Side-chain requirements of a nanobody directed at a rotifer lysozyme-like domain

The target was a protein from bdelloid rotifers (Bdelloidea) containing a resuscitation-promoting factor core lysozyme-like domain. Its site was largely helical, with adjoining loops, and mixed charged, polar and aromatic side chains. No experimental measurements were used, so all structures and binding effects are computational predictions.

Target sequence: MSVDKFLSAIRSKESSNNYKAQNSHSSASGAYQFIDKTWKNLGGSTTHAKDASVDEQDRIAKQWATHLLKKYKDGYHKAARAWNQGEPMTEKDENAGKEYADDVIQRMNTFK

Starting nanobody (VHH) sequence: EVQLVESGGGVVQPGRSLRLSCAASGFIFGRFDMHWVRQAPGKGLEWIGYIDSDGNTEYNPSLKSLVTISRDDSTNTLYLQMNSLRAEDTAIYYCAKEAIVVGREPKEHYFDYWGKGTLVTVSS

Structure prediction before any mutation:
Amino acid sequence: MSVDKFLSAIRSKESSNNYKAQNSHSSASGAYQFIDKTWKNLGGSTTHAKDASVDEQDRIAKQWATHLLKKYKDGYHKAARAWNQGEPMTEKDENAGKEYADDVIQRMNTFK
Amino acid sequence: EVQLVESGGGVVQPGRSLRLSCAASGFIFGRFDMHWVRQAPGKGLEWIGYIDSDGNTEYNPSLKSLVTISRDDSTNTLYLQMNSLRAEDTAIYYCAKEAIVVGREPKEHYFDYWGKGTLVTVSS
């Protein structure tokens, strides 16, 4: 397993790899569906993630994934739960984000 | 490692003012919304307010007239100014960093790190 496979799984799940995707019900945008607040918190240079380059979207996503994977000692399932639900909820409730993470892991097992 | 260290608490007379500080390290402080929360004896957590990375603030409506939150990104320090303190303002005061959630607008504020708190006792 690698961080690149983790990110590929998340991209496919969140946007079908569409770096210009826009959620119709929130500010979530781009390949990884960052909401505008999170995009800014992680150092995004644009108001909306979709307005940033592919390289920037990937860099910001890799930065956050690397943090989560380091925290959870390469526990990809728990990192995916935290990606979806945030770290406090993931640590509080063992079932938070479980279905999301199950799907991410299955997608990771599909990539070579 | 993220650390948040509150200071400035102590015993203060009713009607006086007090300024609390929160020293932050281990993350890029200037990019995050920062919060103050308090817990009075025997009570649950009460949200005081936040300041975003641009300096905009929002406050608990019940406390809005009594508190001001500010930040100094050059020193990684968060501040809470409290005025006209009352006995009911006795509490442990915490600063907290908002957790990151990708793709979802949280319905509640979730904090991934907060300090051990600083006690403010308002007593004559």

Residues were numbered sequentially along each chain, without an antibody numbering scheme. In the starting model, the binder's CDR1 and CDR2 loops faced target K37, K40 and N41, while CDR3 reached target F34, W64, W83 and P88. Each variant was built from the best design so far and compared with it.

G103L in the binder likely gave a poorer design than the starting one. The CDR3 glycine had shared a backbone hydrogen bond with target Q33. The leucine variant could not be placed reliably, so its contacts offered no explanation.

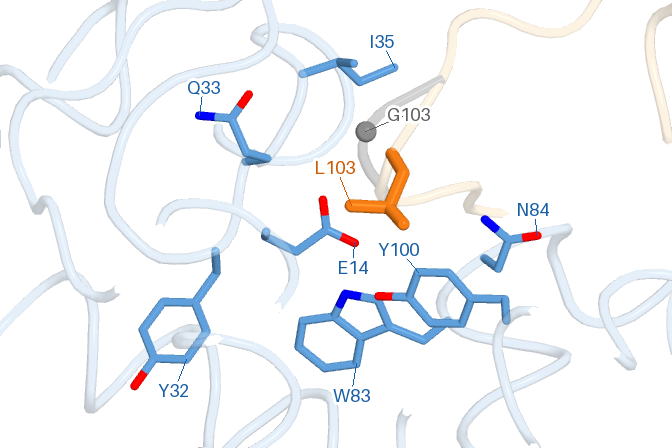
G103L near target E14, Q33 and W83, with the old side chain in gray, the new one in orange and target residues in blue. These views use one predicted model apiece and draw its polar contacts as dashes; some don't hold up in repeat predictions, and the text doesn't count them.

Once R31L/D33L was introduced, the predicted interaction weakened. In CDR1, R31 had rested against target N41 and G43, and D33 had formed a salt bridge with target K37. The new binding mode was uncertain. Leucine cannot pair with a charge, which may have contributed, but neither mutation was tested alone.

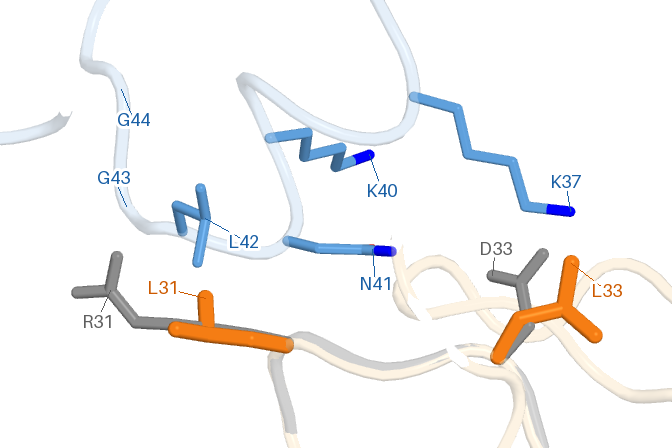
R31L/D33L superimposed on the earlier design's pose, with target K37, N41 and G43.

Our calculations indicated that R31T/I100S disfavored complex formation. Binder T31 touched target K40 and hydrogen-bonded to the N41 backbone. In CDR3, S100 kept the isoleucine's contact with target W64 but lost L42, and binder V102 lost its backbone bond to target W83. Reduced hydrophobic packing was one plausible cause.

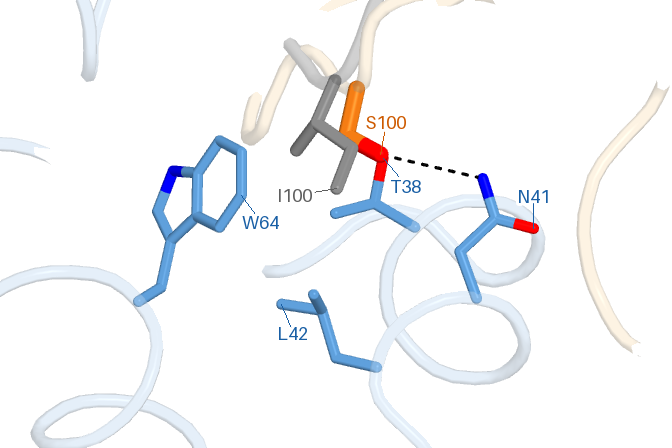
I100S with target T38, N41, L42 and W64.

S53R/V102Y likely made a far poorer binder. S53 in CDR2 had hydrogen-bonded to target K40, while V102 in CDR3 had lain against target F34 and W83. Both replacements were much bulkier, suggesting crowding, although no dependable model of the complex emerged to show it.

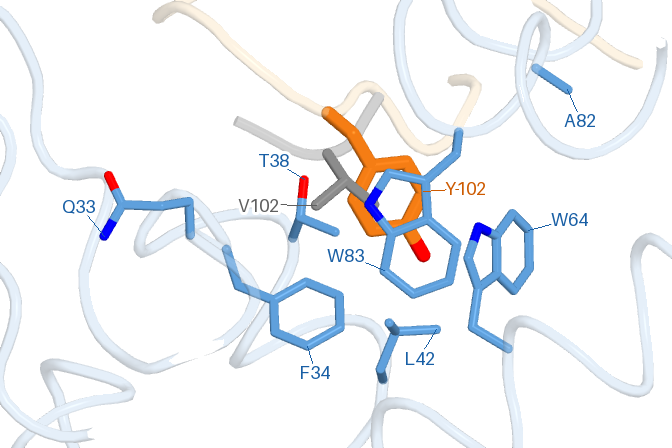
V102Y with target F34, T38, W64 and W83.

With G103L/R104Q in place, the modelled interaction weakened. Binder R104 in CDR3 had only grazed target I35, N84 and Q85. As with G103L alone, the binder's position was unresolved, and removing the neighboring positive charge did not rescue the leucine.

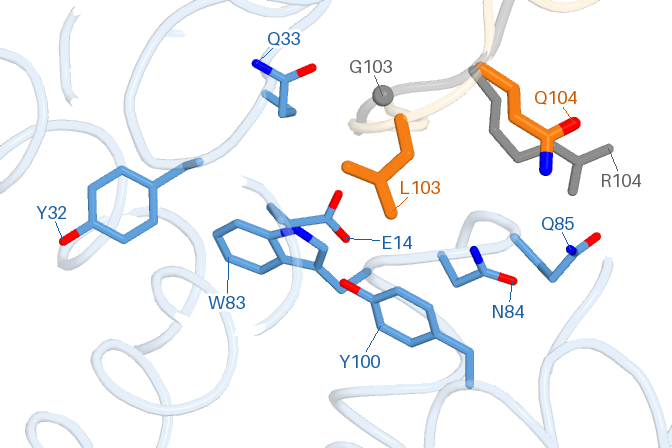
G103L/R104Q with target Q33, W83, N84 and Q85.

The calculations indicated that V101T/E105P disfavored binding. In CDR3, V101 had contacted target Q85 and bonded through its backbone to T38, while binder E105 had hydrogen-bonded to target S27 and touched I35. The new contacts could not be established, but added polarity from threonine or backbone restriction from proline might have disturbed the loop.

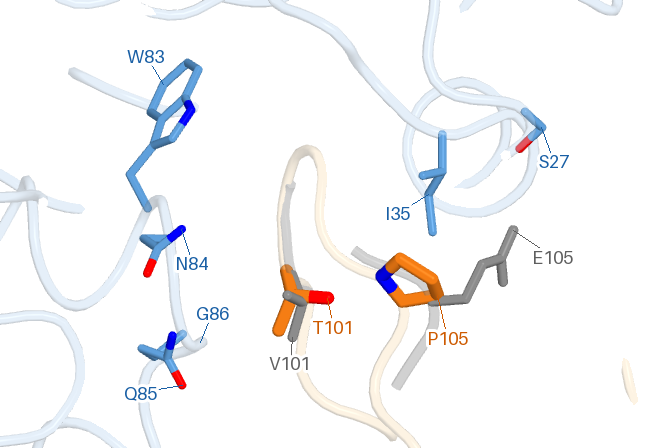
V101T/E105P with target S27, I35 and Q85.

R31N left the binder likely on par with the best design so far, and was not retained. The asparagine gave up the arginine's contact with target G43, but lay against K40 and N41 and hydrogen-bonded to the K40 backbone. A positive charge thus appeared dispensable at binder position 31.

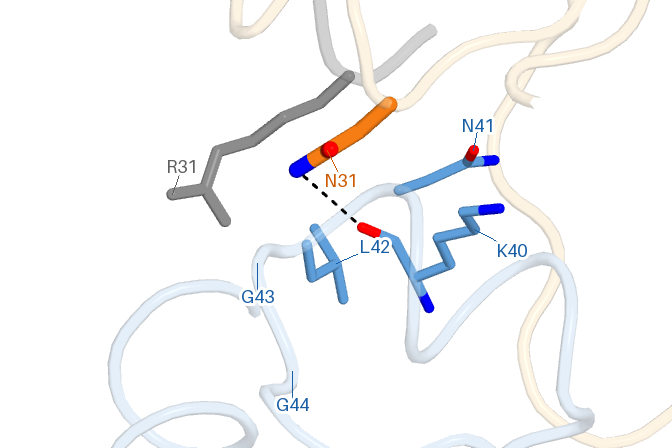
R31N with target K40, N41 and G43.

Once I100V/G103E was introduced, predicted binding weakened. The shorter binder V100 reached target W64 but no longer L42. Binder E103 hydrogen-bonded to target N84 and touched target Y100, but brought its negative charge close to E14. The backbone bond of binder V102 also moved from target W83 to I35. Repulsion and lost packing may both have mattered.

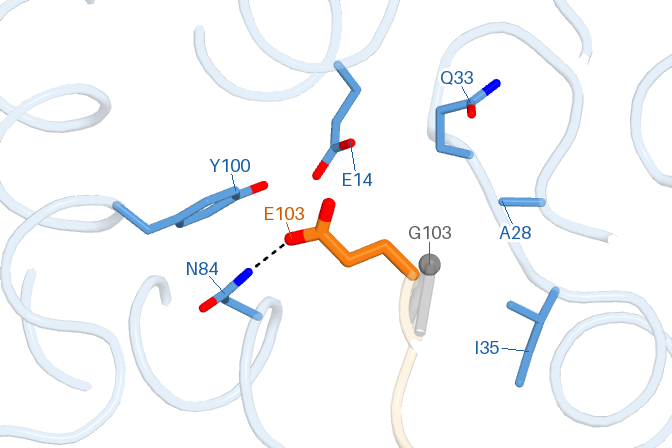
G103E with target E14, N84 and Y100.

Our calculations indicated that Y110T favored complex formation, and it became the best design so far. The CDR3 tyrosine had touched target P88 and M89, whereas threonine touched only P88. Binder G103 also lost its backbone bond to target Q33. These losses did not explain the improvement.

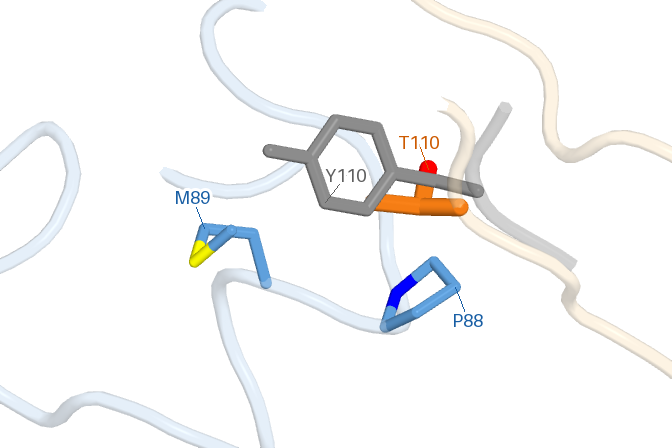
Y110T with target P88 and M89.

G103L, now added to Y110T, likely gave a poorer binder. The glycine had made only glancing contacts in this background, and leucine packed against target E14, Q33 and Y100. However, binder V102 lost its backbone bond to target W83, suggesting that this loop accommodated leucine at a cost to its neighbor.

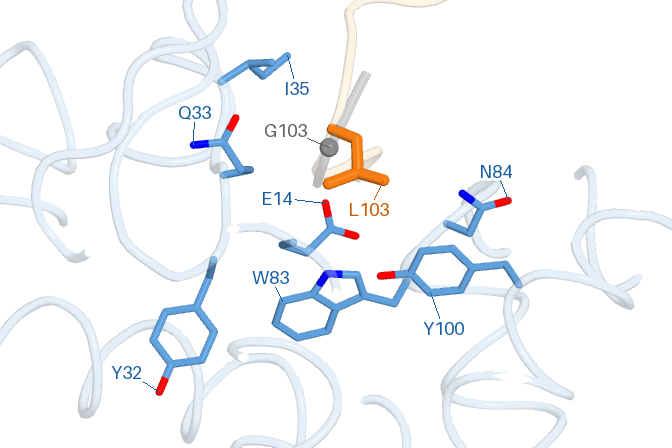
G103L with target E14, Q33, W83 and Y100.

After R31H/I100F was introduced, the computed interaction weakened. Binder H31 hydrogen-bonded to the backbone of target K40 but lost G43. Binder F100 retained the isoleucine's contacts with target N41, L42 and W64 and added T38. The backbone bond between binder V102 and target W83 again disappeared, perhaps outweighing the broader packing.

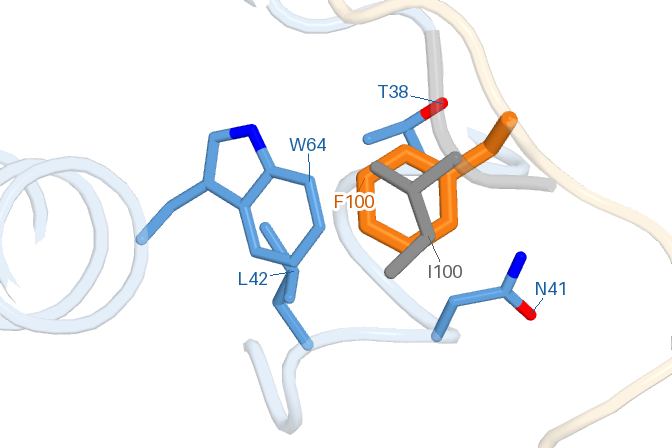
I100F with target T38, N41, L42 and W64.

By our calculations, S53Y/V102G favored association, and both mutations were carried forward with Y110T. Binder Y53 exchanged the serine's hydrogen bond to target K40 for packing against K37 and K40, whose long aliphatic stems suit an aromatic ring, although binder D54 lost its salt bridge to K40. Binder G102 gave up the valine's contacts with target F34 and W83 and bonded through its backbone to T38, while binder G103 gained a backbone bond to target N84. CDR3 had apparently settled differently, but the gain could not be assigned to either mutation alone.

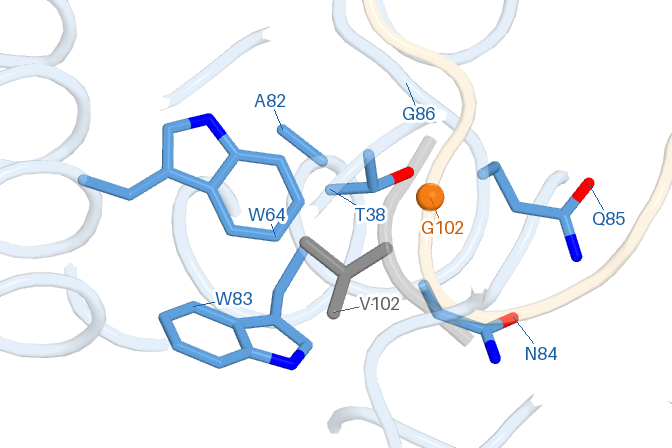
V102G with target T38, W83 and N84.

V101L/E105W likely produced a poorer binder than this new design. Binder L101 kept contact with target I35 and added K37, but lost the valine's backbone bond to T38. Binder E105 had by then formed a salt bridge with target K37, whereas tryptophan found no consistent partner. Either polar loss could have been responsible.

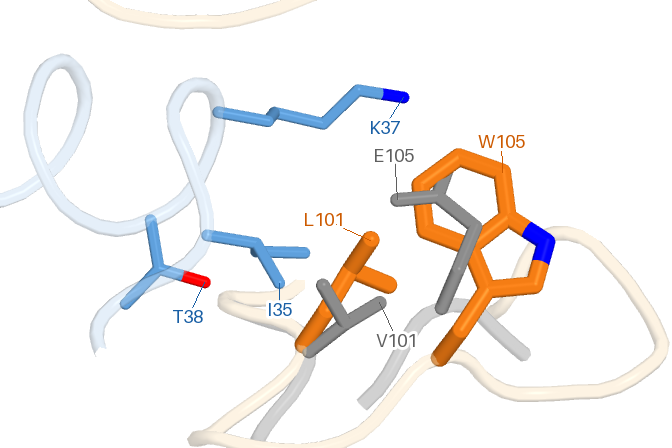
V101L/E105W with target I35, K37 and T38.

Once G102N was introduced, the predicted interaction remained about as strong, and glycine was kept. Asparagine lay against target F34, T38, W64 and W83, and its backbone bonded to W83 in place of T38. Binder G103 lost its own bond to target W83, so gains and losses may have cancelled.

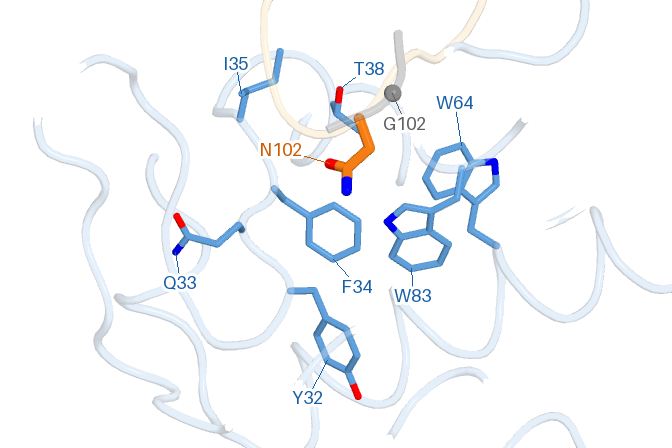
G102N with target F34, T38, W64 and W83.

The calculations indicated that I100Q/V101F disfavored complex formation. Binder Q100 kept target N41 and W64 and added L42, but placed a polar amide against largely hydrophobic partners. Binder F101 contacted target K37 instead of I35, and the salt bridge from binder E105 to that lysine disappeared. Both changes were plausible liabilities.

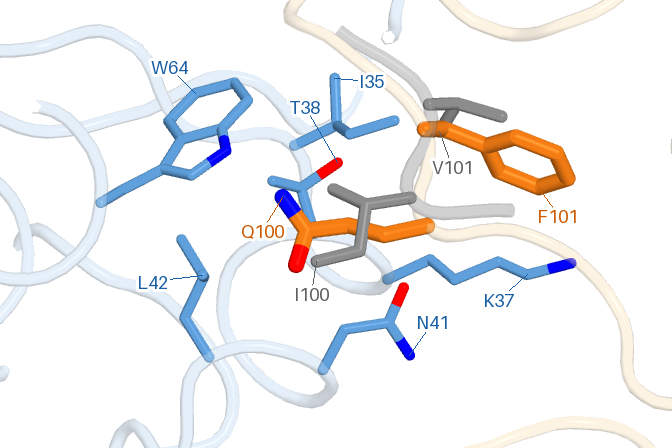
I100Q/V101F with target I35, K37, L42 and W64.

I100N/G103W likely yielded a far poorer binder. Binder I100 had rested on target N41 and W64, and binder G103 had bonded to the backbones of target W83 and N84. With no trustworthy placement of the variant, lost hydrophobicity and excessive bulk remained conjectures.

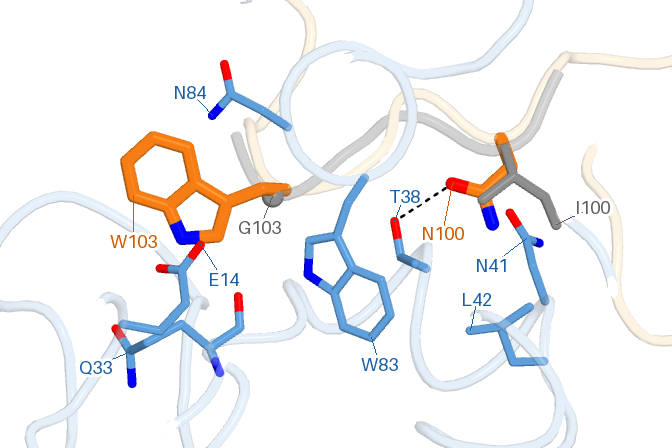
I100N/G103W with target E14, N41, W83 and N84.

With R31K/G102A introduced, modelled binding weakened. Binder K31 kept its backbone bond to target N41 but no longer packed against it. Binder A102 engaged target F34 and W83 much as the original valine had, and lost the glycine's bond to T38. The links from binder G103 to target N84 and from binder E105 to target K37 also disappeared, suggesting a partial return to the earlier loop arrangement.

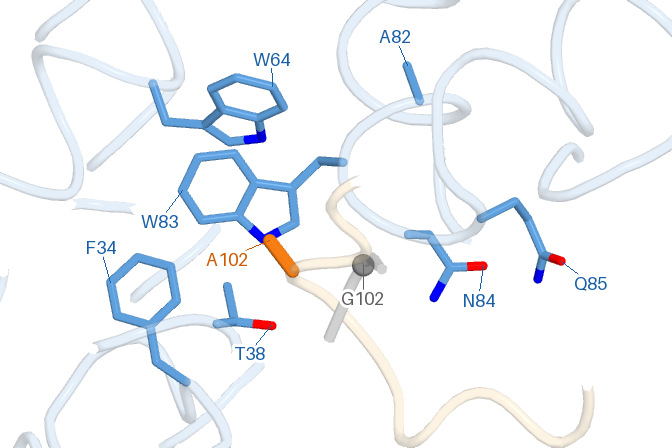
G102A with target F34, T38, W83 and N84.

Our calculations indicated that G103L, made on the S53Y/V102G/Y110T background, favored complex formation, and it was retained. Leucine preserved the glycine's backbone bonds to target W83 and N84 while adding packing against E14, F34 and W83, although binder V101 lost contact with target I35. The same mutation had been unfavorable whenever binder position 102 held valine. Since that valine had itself occupied target F34 and W83, its removal probably freed this aromatic surface for leucine.

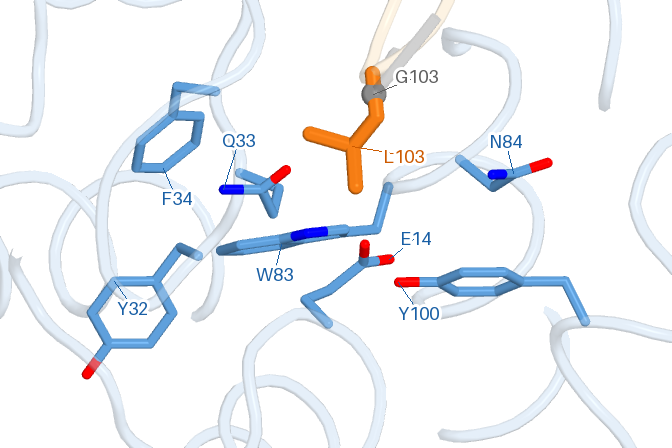
G103L with target E14, F34, W83 and N84.

F32N/G102V likely made a far poorer binder than the best design so far. In CDR1, N32 kept the phenylalanine's contact with target N41 and added a hydrogen bond to its backbone. Binder V102 lost the glycine's bond to target T38 and reclaimed F34 and W83, while binder L103 lost its contact with F34 and its backbone bond to W83. This suggested competition between valine and leucine, though F32N may also have contributed.

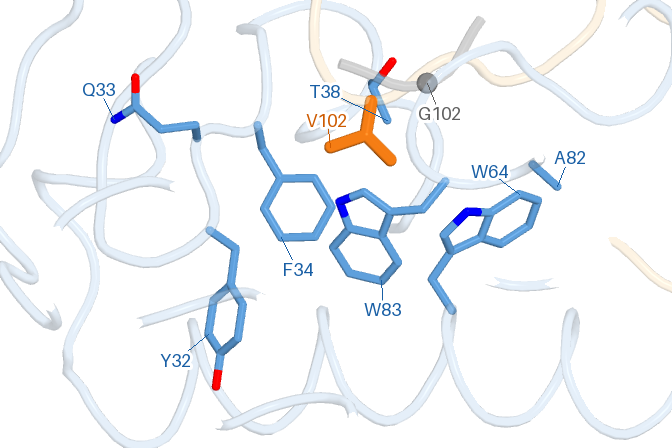
G102V with target F34, T38 and W83.

The best design overall therefore carried S53Y/V102G/G103L/Y110T. It was predicted to bind far better than the starting nanobody, and its interface was modelled with confidence.

Final sequence: EVQLVESGGGVVQPGRSLRLSCAASGFIFGRFDMHWVRQAPGKGLEWIGYIDYDGNTEYNPSLKSLVTISRDDSTNTLYLQMNSLRAEDTAIYYCAKEAIVGLREPKEHTFDYWGKGTLVTVSS

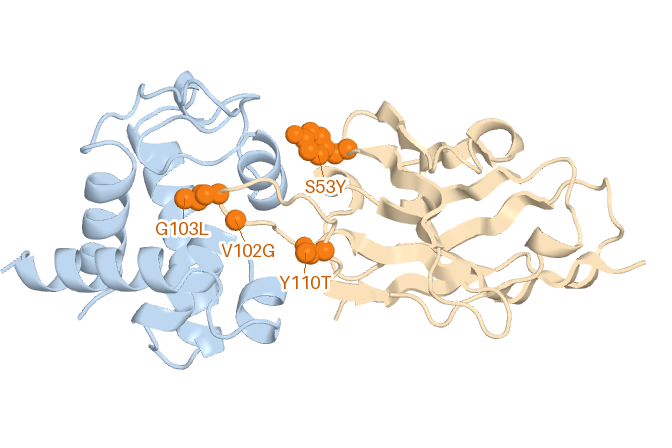
The whole final complex, with the target in pale blue, the binder in pale orange and side chains that differ from the start as orange spheres.

Taken together, the predictions favored an interface centered on CDR3. Binder position 100 was best served by isoleucine against target L42 and W64; smaller, polar and aromatic replacements all fared worse, though always alongside another mutation. Glycine at binder position 102, bonded to target T38, was favored together with leucine at 103, which covered target F34 and W83 while its backbone paired with W83 and N84. At binder position 110, threonine was preferred to tyrosine against target P88. Around this core, the favored design set binder Y53 along target K37 and K40 and kept the acidic binder residues D33 and E98 paired with K37, while position 31 accepted arginine or asparagine.

The predictions argued against placing valine at binder position 102 beside leucine at 103. Less directly, paired mutations cautioned against large aromatic rings at either position, an acid near target E14, and the loss of salt bridges to target K37. Additional side-chain packing appeared most useful when the backbone hydrogen bonds of CDR3 survived it.